Recognition of a helical surface on an ImmA/IrrE family metallo-endopeptidase

A protein surface that mixes charged and nonpolar side chains poses an awkward problem: a binder must cover the nonpolar groups without stripping water from charges it cannot compensate. This site, on an ImmA/IrrE family metallo-endopeptidase from Prevotellaceae, displays arginines and glutamates on helices alongside methionine and leucine. The binder is an antibody Fv. All structures and binding effects described here are computed estimates that await experimental confirmation.

Target sequence: MTEQEIYIDRYDWTVHVMYDVHAKDAMKIRRHLRDLGCSGIPLEDACNLVLEGEANKGITYSNVDVRKSVVVIGWTTSKAECMNSLSHEMLHVVQHISEQFLINMYGEEACYLLGGLVQACYRRKG

Starting Fv: VH: QVQLQESGPGLVKPSQTLSLTCSFSGFSLSTGSYFIGWIRQPSGKGLEWLAHIYVKDIIEYNPSLKSRLTISKDTSKNQVSLKITSVTAADTAVYFCARDSVYNYAFDSWGQGTLVTVSS VL: DIQMTQSTSSLSASVGDRVTITCRASQSISKDLNWYQQKPGKAVKLLIYWASTLASGVPSRFSGSGSGTDYTLTISSLQQEDFATYFCQQDYDLPLTFGQGTKLEIK

The two are predicted to dock like this:
């Protein structure tokens, strides 16, 4: 498992991304979610998803009060599936920021936000 | 009612293998919500976590003891076993098995413990 | 490894007293701290998880607090059945580690 932190200056928002997550990483994922205030059914579902250990899965959780998101990208069966999972989860991040800042999801600002997040993830992975 | 029960040899000679079994009831590992862990307590000392095991064969060992530990399960019998090789007097302790919930983050049910003495 | 320290190994108190037991982690553990009660001849009992959440069936006189490295277990009015040894435990990172214990004795 590898990790990255992305800061979005415009919205004062931090995204913590974890890549290549396997079932053995479940305690670390649980820790990050709890640090962000995740509890109850959402936490149970996330922990069970990671422990199931299936390929091509992801999780996004945001705490709008502290303007932070945790993104889990599970291990993937191909680079194409990795891009699928990554884009999927980053769209959830965009949705969460957009709800907080009333960004039009059908406008260009949301498009640039998603593009910027995916670009930051790609440069890190290499 | 959730119950766990340890069984072990009581007395083991140095250099031999200590084998322990945890039998449990009132829940199943097949639900995927629980780990079974082993914790020990030497006389007059604190608790030391040894290992835990999950239904998908996800196993974690205490790194200080990893080379000597083997944990395994028999889900159909509701049993988890622990082996400790090459025992010494330092392995004399009360051994507990306990259930750890992945979403409660704590050992919410414990067995009564079984004393194992390593003596020549 | 994360070291858990209970600086008081033994504490004497009377029924009705307010008792506080402390636990310190060698690094921040983000409230991933649990408290247990151990009595001779009894199964160990979970009292508190997530630093402050009371486990099912545990009397409300028990409470937990803390953050970062410093955590406390409080018994607001000590009862006869509360004389026991109390352990803290972190589940922030592996290996899981316990404090050395605080034995609560009758004065």
């Amino acid at each position: 498992m590898t990790e990255q932190e992305i800061y979005i200056d415009r919205y004062d928002w931090t995204v913590h991304v974890m890549y290549d997550v396997h079932a053995k990483d479940a305690m670390k994922i649980r820790r990050h979610l709890r640090d962000l205030g995740c509890s109850g059914i959402p936490l149970e579902d996330a922990c069970n998803l990671v422990l199931e250990g299936e390929a091509n899965k992801g999780i996004t959780y945001s705490n709008v009060d502290v303007r932070k998101s945790v993104v889990v990208i599970g291990w993937t069966t191909s680079k194409a599936e990795c891009m699928n999972s990554l884009s999927h989860e980053m769209l959830h991040v965009v949705q969460h920021i957009s709800e907080q800042f009333l960004i039009n999801m059908y406008g260009e600002e949301a498009c640039y936000l998603l593009g910027g997040l995916v670009q930051a993830c790609y440069r890190r992975k290499g | 009612q959730v119950q766990l029960q340890e069984s072990g040899p009581g007395l083991v000679k140095p250099s031999q293998t200590l084998s322990l079994t945890c039998s449990f009831s009132g829940f199943s590992l097949s639900t995927g919500s629980y780990f079974i862990g082993w914790i020990r307590q030497p006389s007059g000392k604190g608790l030391e976590w040894l290992a835990h095991i999950y239904v998908k064969d996800i196993i974690e060992y205490n790194p200080s003891l990893k080379s000597r530990l083997t944990i395994s399960k028999d889900t159909s019998k509701n049993q988890v076993s622990l082996k400790i090789t090459s025992v010494t007097a330092a392995d004399t302790a009360v051994y507990f098995c306990a259930r750890d919930s992945v979403y409660n983050y704590a050992f919410d049910s414990w067995g009564q413990g079984t004393l194992v003495t390593v003596s020549s | 490894d994360i070291q858990m320290t209970q600086s008081t190994s033994s504490l004497s108190a009377s029924v009705g007293d307010r008792v506080t037991i402390t636990c310190r982690a060698s690094q921040s553990i983000s409230k991933d701290l649990n408290w247990y009660q151990q009595k001779p001849g009894k199964a160990v009992k979970l009292l508190i998880y997530w630093a402050s959440t009371l486990a099912s069936g545990v009397p409300s006189r028990f409470s937990g607090s803390g953050s970062g490295t410093d955590y406390t277990l409080t018994i607001s009015s000590l009862q006869q059945e509360d004389f026991a040894t109390y352990f803290c435990q972190q589940d922030y990172d592996l290996p899981l580690t316990f404090g050395q214990g605080t034995k609560l004795e009758i004065k």

Numbering is sequential along each chain. Binder residues are marked heavy or light, and all others belong to the target. Each candidate is compared with the parent sequence, the best design up to that point.

1. The variant with heavy F35A and light S30K is predicted to lose much of its affinity. In the parent sequence, heavy Phe35 rests against Leu51 and light Ser30 hydrogen-bonds to Asp35. The candidate has no reliably modelled binding mode. Removing the ring may leave Leu51 uncovered, but the two substitutions cannot be judged separately, and neither is kept.

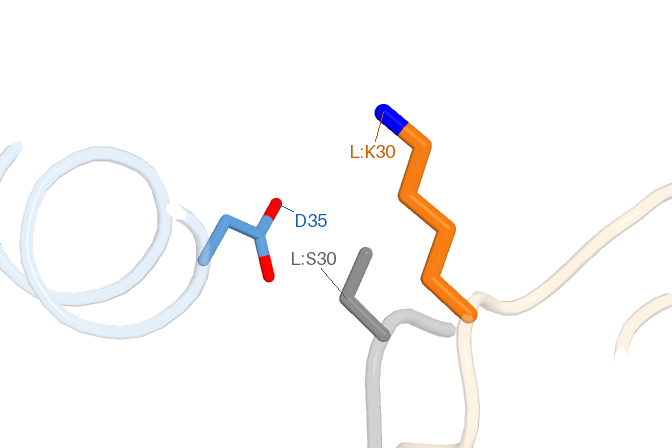
Light S30K beside target Asp35, with the old side chain gray, the new one orange and the target blue. Dashes in these pictures mark polar contacts in a single prediction; the text goes by what most predictions agree on, which may be fewer bonds.

2. Heavy Y54W, heavy Y103F and light Y92L together make predicted binding far weaker. The original tyrosines lie against Leu51, Glu44 and Arg31, respectively. One ring is enlarged, one loses its hydroxyl and one gives way to a branched chain. With no dependable structure for the candidate, the cause remains open, and the parent sequence stands.

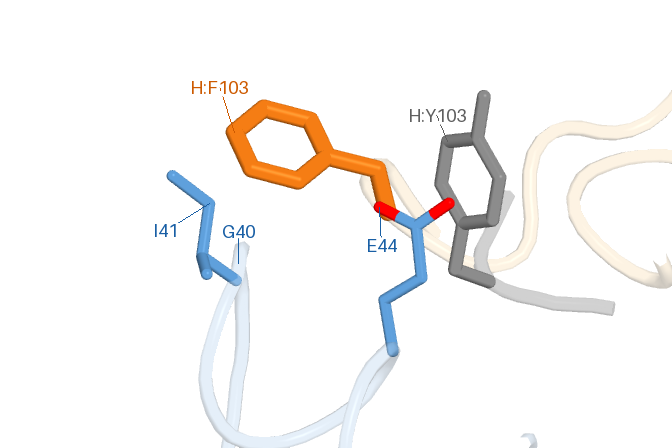
Heavy Y103F with target Gly40, Ile41 and Glu44.

3. In the light L94Y variant, modelled recognition of the target is better. Both side chains contact Met27, but an aromatic face may suit the polarizable methionine sulfur better. Elsewhere, heavy Ser33 gains a hydrogen bond to Glu44, heavy Tyr103 bonds to the Gly40 backbone, and heavy Val102 reaches Cys47. Light Ser30 loses its bond to Asp35, and light Asp93 its salt bridge to Arg31. This candidate becomes the parent sequence.

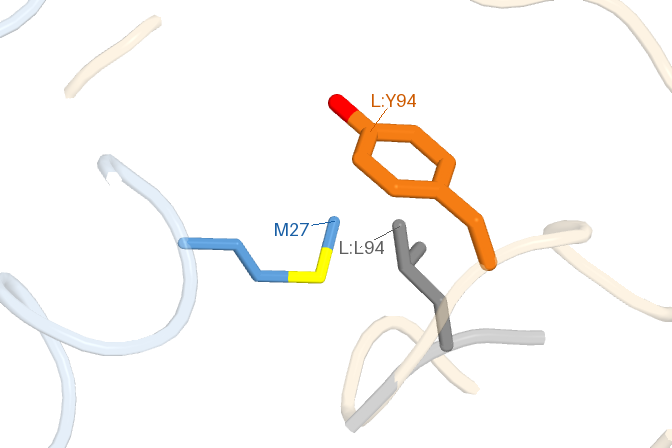
Light L94Y beside target Met27.

4. Applied to this binder, heavy Y103F with light Y94L is predicted to be highly detrimental. Heavy Tyr103 had bonded to the Gly40 backbone and lain against Leu43 and Glu44, while light Tyr94 covered Met27. The candidate cannot be placed with confidence and is dropped. It differs from the starting Fv only by heavy Y103F, which suggests that the hydroxyl matters in this background.

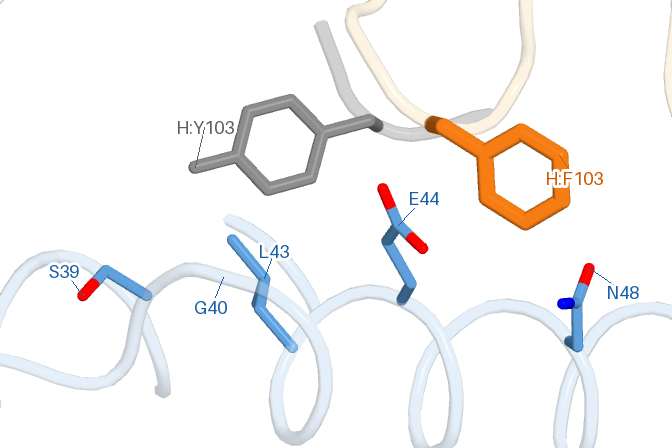
Heavy Y103F with target Gly40, Leu43 and Glu44.

5. Heavy F35V likely makes the Fv a much looser binder than the parent sequence. The phenyl ring had met Leu51, and without it no convincing complex emerges. Valine is also hydrophobic, so this single substitution suggests that the position needs reach or a broad face as well. Heavy Phe35 stays.

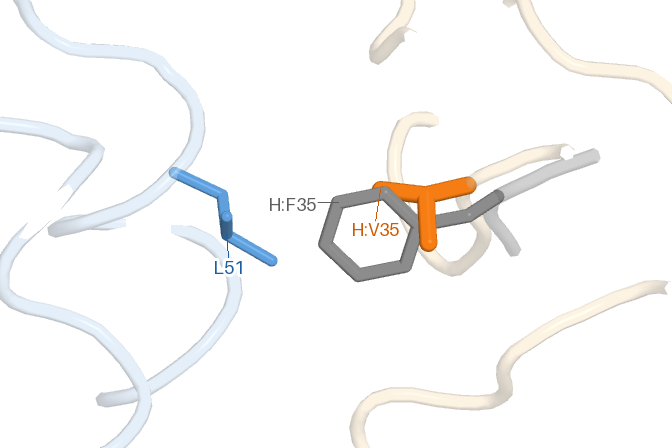
Heavy F35V beside target Leu51.

6. In terms of predicted binding, heavy V102Y with light L96Y is a large step backward. In the parent sequence, heavy Val102 fits against Cys47 and Leu51, and light Leu96 only grazes Met27. The larger rings may crowd the interface, although the candidate's placement is too uncertain to show this. Neither is carried forward.

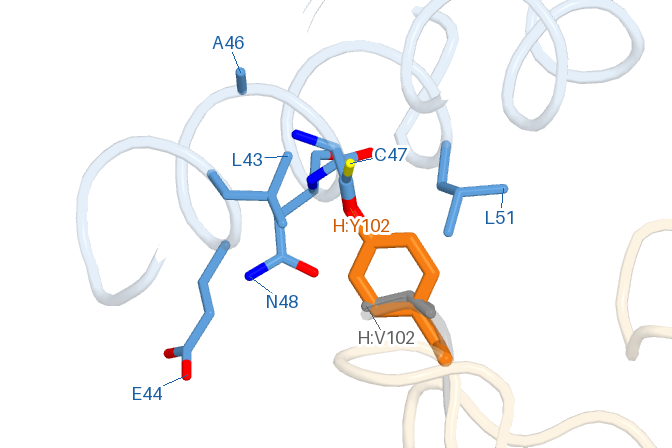
Heavy V102Y among target Leu43, Glu44, Cys47, Asn48 and Leu51.

7. The variant with heavy V102I and light D91A gains affinity in the model. Heavy Ile102, one carbon larger, keeps Cys47 and Leu51 and extends to Asn48. Light Asp91 had formed a salt bridge with Arg30, whereas the alanine hydrogen-bonds to it through the backbone. Heavy Tyr105 gains a bond to the Met27 backbone as heavy Tyr103 leaves Gly40. Fuller packing or a smaller cost of desolvating charge could explain the gain. Both substitutions enter the parent sequence.

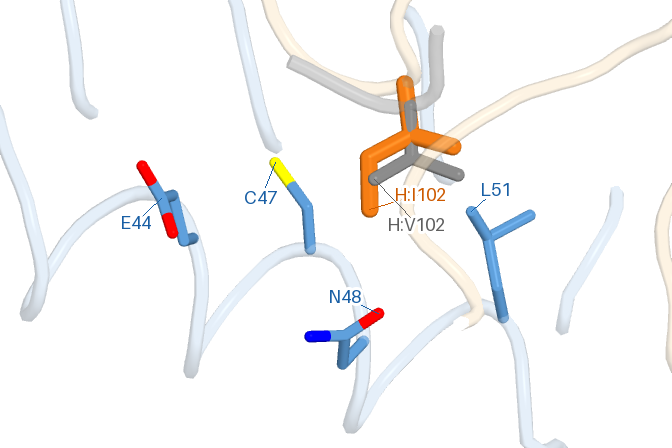
Heavy V102I with target Glu44, Cys47, Asn48 and Leu51.

8. Heavy Y103F and light Y94L, repeated in this new background, make computed binding weaker. Heavy Phe103 keeps Glu44 but trades Leu43 for Arg30, to which its backbone also bonds. Light Leu94 still touches Met27. However, heavy Tyr105 loses its bond to the Met27 backbone, and light Asp32 its salt bridge to Arg31. The pair is less damaging than before, perhaps because the Gly40 bond is already absent, but is again set aside.

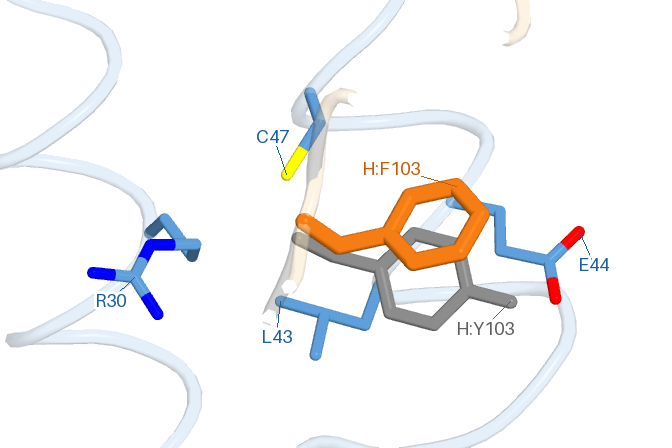
Heavy Y103F with target Arg30, Leu43, Glu44 and Cys47.

9. In the heavy K56M variant, recognition is predicted to be poorer. Heavy Lys56 lies against Glu52, while methionine only brushes Leu51 and Glu52. The side chains are similar in size, so the loss plausibly reflects removal of a positive charge near the carboxylate. The lysine is retained.

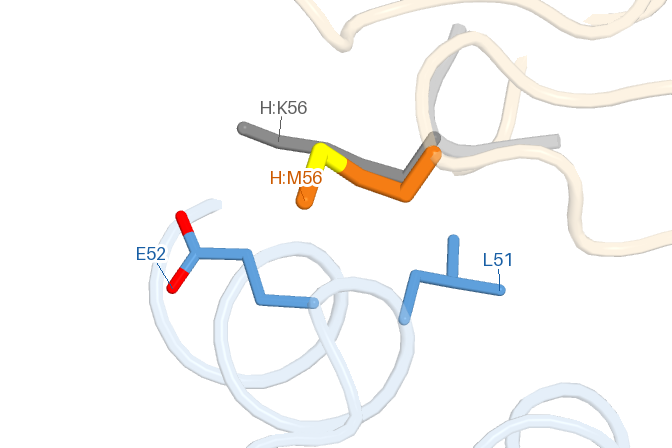
Heavy K56M beside target Leu51 and Glu52.

10. Applied together, heavy Y54H, heavy Y105F and light Y94R are predicted to be severely detrimental. Heavy Tyr54 had bonded to Asn48 and touched Leu51, heavy Tyr105 had bonded to the Met27 backbone, and light Tyr94 had covered Met27. Arginine seems a poor partner for methionine on an already basic helix, but no trustworthy complex is available to apportion the loss. The parent sequence is unchanged.

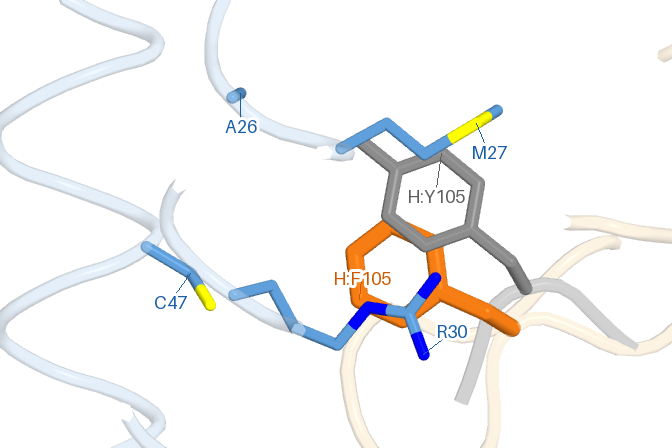
Heavy Y105F, laid onto the earlier design's pose, with target Ala26, Met27, Arg30 and Cys47.

11. Heavy F35V, I58L and Y105S likely make a far looser binder. Heavy Val35 no longer reaches Leu51, while heavy Leu58 adds Lys24 to the existing Ala23 contact. Heavy Ser105 hydrogen-bonds to Arg30 but gives up the tyrosine's packing against Met27 and Arg30, and heavy Ile102 leaves Cys47 and Asn48. New polar contacts apparently do not repay the lost packing, and the candidate is discarded.

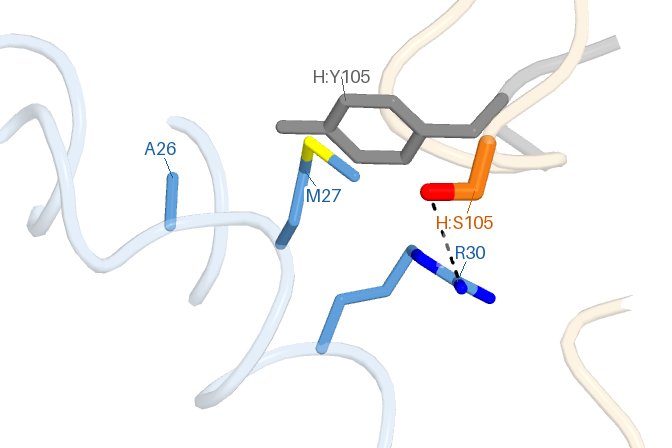
Heavy Y105S with target Ala26, Met27 and Arg30.

12. For modelled binding, heavy Y105K is a large step backward from the parent sequence. Lysine still lies along Met27 and Arg30, but lacks the bond to the Met27 backbone and brings a positive charge near the arginine. Heavy Ile102 shifts from Asn48 toward Ala26 and Arg30, heavy Phe35 loses Leu51, and light Asp32 loses Arg31. The tyrosine, which stays, may therefore help seat the whole interface.

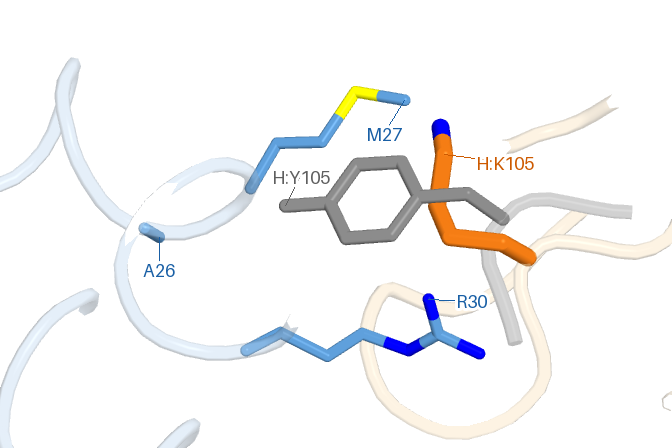
Heavy Y105K with target Ala26, Met27 and Arg30.

13. The variant with heavy V55R and light D32E is expected to keep about the same affinity. Heavy Val55 has no steady contact, whereas arginine bonds to Asn48 and pairs with Glu52, as heavy Lys56 now does too. Light Glu32 preserves the aspartate's salt bridges to Arg30 and Arg34 but merely rests against Arg31. Heavy Ile102 loses Asn48, and heavy Tyr105 its Met27 bond. Gains and losses seem to cancel, and the parent sequence stands.

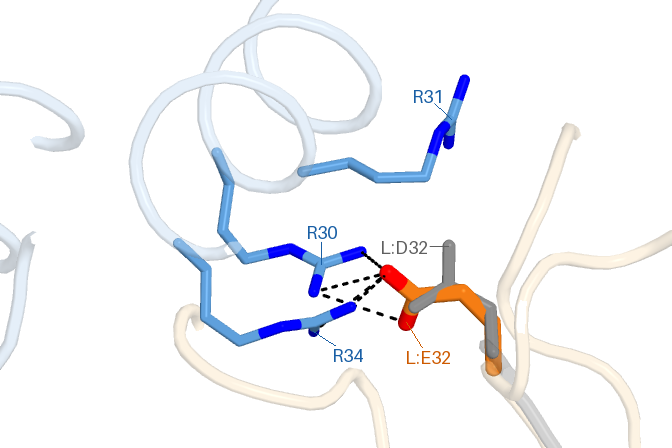
Light D32E with target Arg30, Arg31 and Arg34.

14. Heavy Y103H, light D32W and light W50Y make predicted binding much weaker. Heavy His103 hydrogen-bonds to Glu44 but loses Leu43, and light Tyr50 meets Arg34 as tryptophan did. Light Trp32 lies against Arg30, Arg31 and Arg34 in place of the aspartate's salt bridges. Bulk where a small polar group had been is a plausible liability, though it is not tested alone. None is kept.

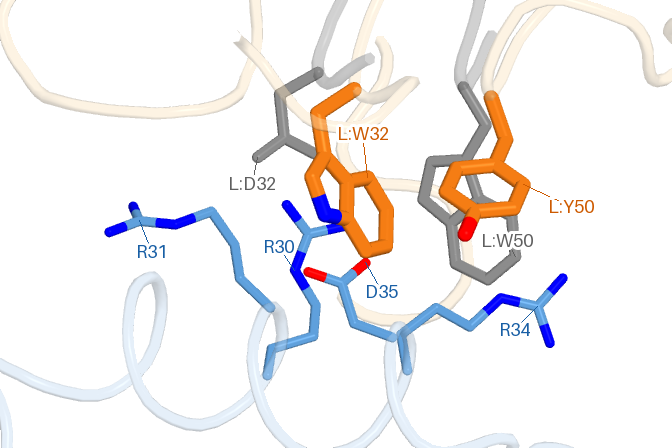
Light D32W and W50Y with target Arg30, Arg31, Arg34 and Asp35.

15. In the variant with heavy I36V, heavy I58V and light Y94F, computed recognition is better. Heavy position 36 makes no steady target contact in either form. Heavy Val58 keeps Ala23 and adds Leu51, light Phe94 keeps Met27 without a hydroxyl, and light Trp50 gains Leu43. Closer nonpolar packing may be responsible, but the credit belongs to the set, which enters the parent sequence.

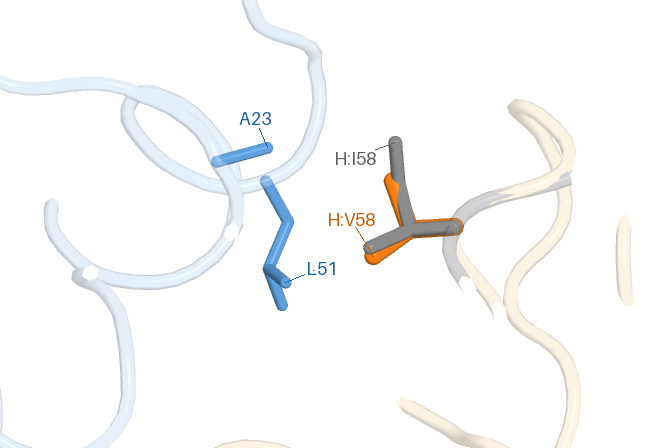
Heavy I58V with target Ala23 and Leu51.

16. Applied to this binder, light D32N is predicted to be roughly neutral. Salt bridges to Arg30, Arg31 and Arg34 give way to a hydrogen bond to Arg30, and heavy Tyr103 gains contact with Gly40. The ion pairs may contribute little once the cost of removing water is paid. The parent sequence keeps its aspartate.

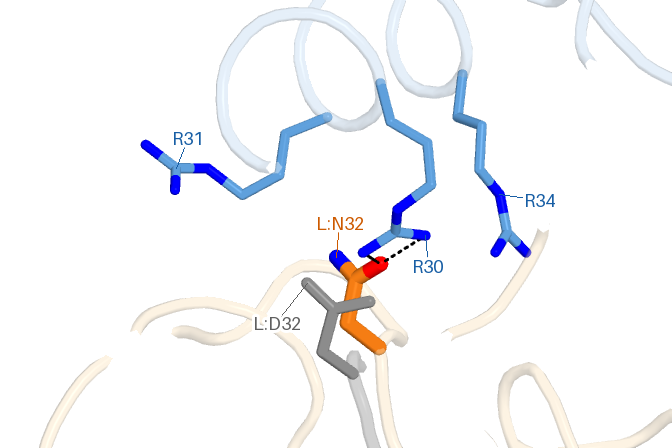
Light D32N with target Arg30, Arg31 and Arg34.

The best design overall is candidate 15, which is predicted to bind far better than the starting Fv and has a confidently modelled interface. Relative to the start, it carries heavy I36V, I58V and V102I with light D91A and L94F.

Final Fv: VH: QVQLQESGPGLVKPSQTLSLTCSFSGFSLSTGSYFVGWIRQPSGKGLEWLAHIYVKDVIEYNPSLKSRLTISKDTSKNQVSLKITSVTAADTAVYFCARDSIYNYAFDSWGQGTLVTVSS VL: DIQMTQSTSSLSASVGDRVTITCRASQSISKDLNWYQQKPGKAVKLLIYWASTLASGVPSRFSGSGSGTDYTLTISSLQQEDFATYFCQQAYDFPLTFGQGTKLEIK

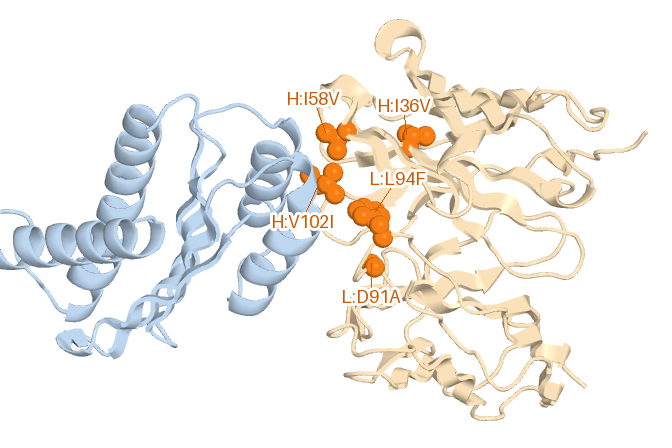
The final complex, with the target pale blue, the binder pale orange and side chains that differ from the start as orange spheres.

The predictions favor close nonpolar packing around Leu51 and Met27. Leu51 is enclosed by the rings of heavy Phe35 and heavy Tyr54 and the branched chains of heavy Val58 and heavy Ile102. Met27 is best served by heavy Tyr105 and an aromatic residue at light position 94. Heavy Tyr103 and light Trp50 cover Leu43 and lie against Arg30 and Arg34, respectively.

Around this core, the models favor heavy Ser33 bonding to Glu44 and Asn48, and a positive heavy Lys56 beside Glu52. The arginines accept aspartate, glutamate or asparagine at light position 32, so a hydrogen-bond acceptor appears sufficient there, and extra salt bridges do not assure stronger predicted binding. The clearest things to avoid are shrinking heavy Phe35, placing lysine at heavy position 105 and exchanging heavy Lys56 for methionine. Evidence from combined substitutions also argues against replacing heavy Tyr103, and against bulky rings at heavy position 102 or light positions 32 and 96.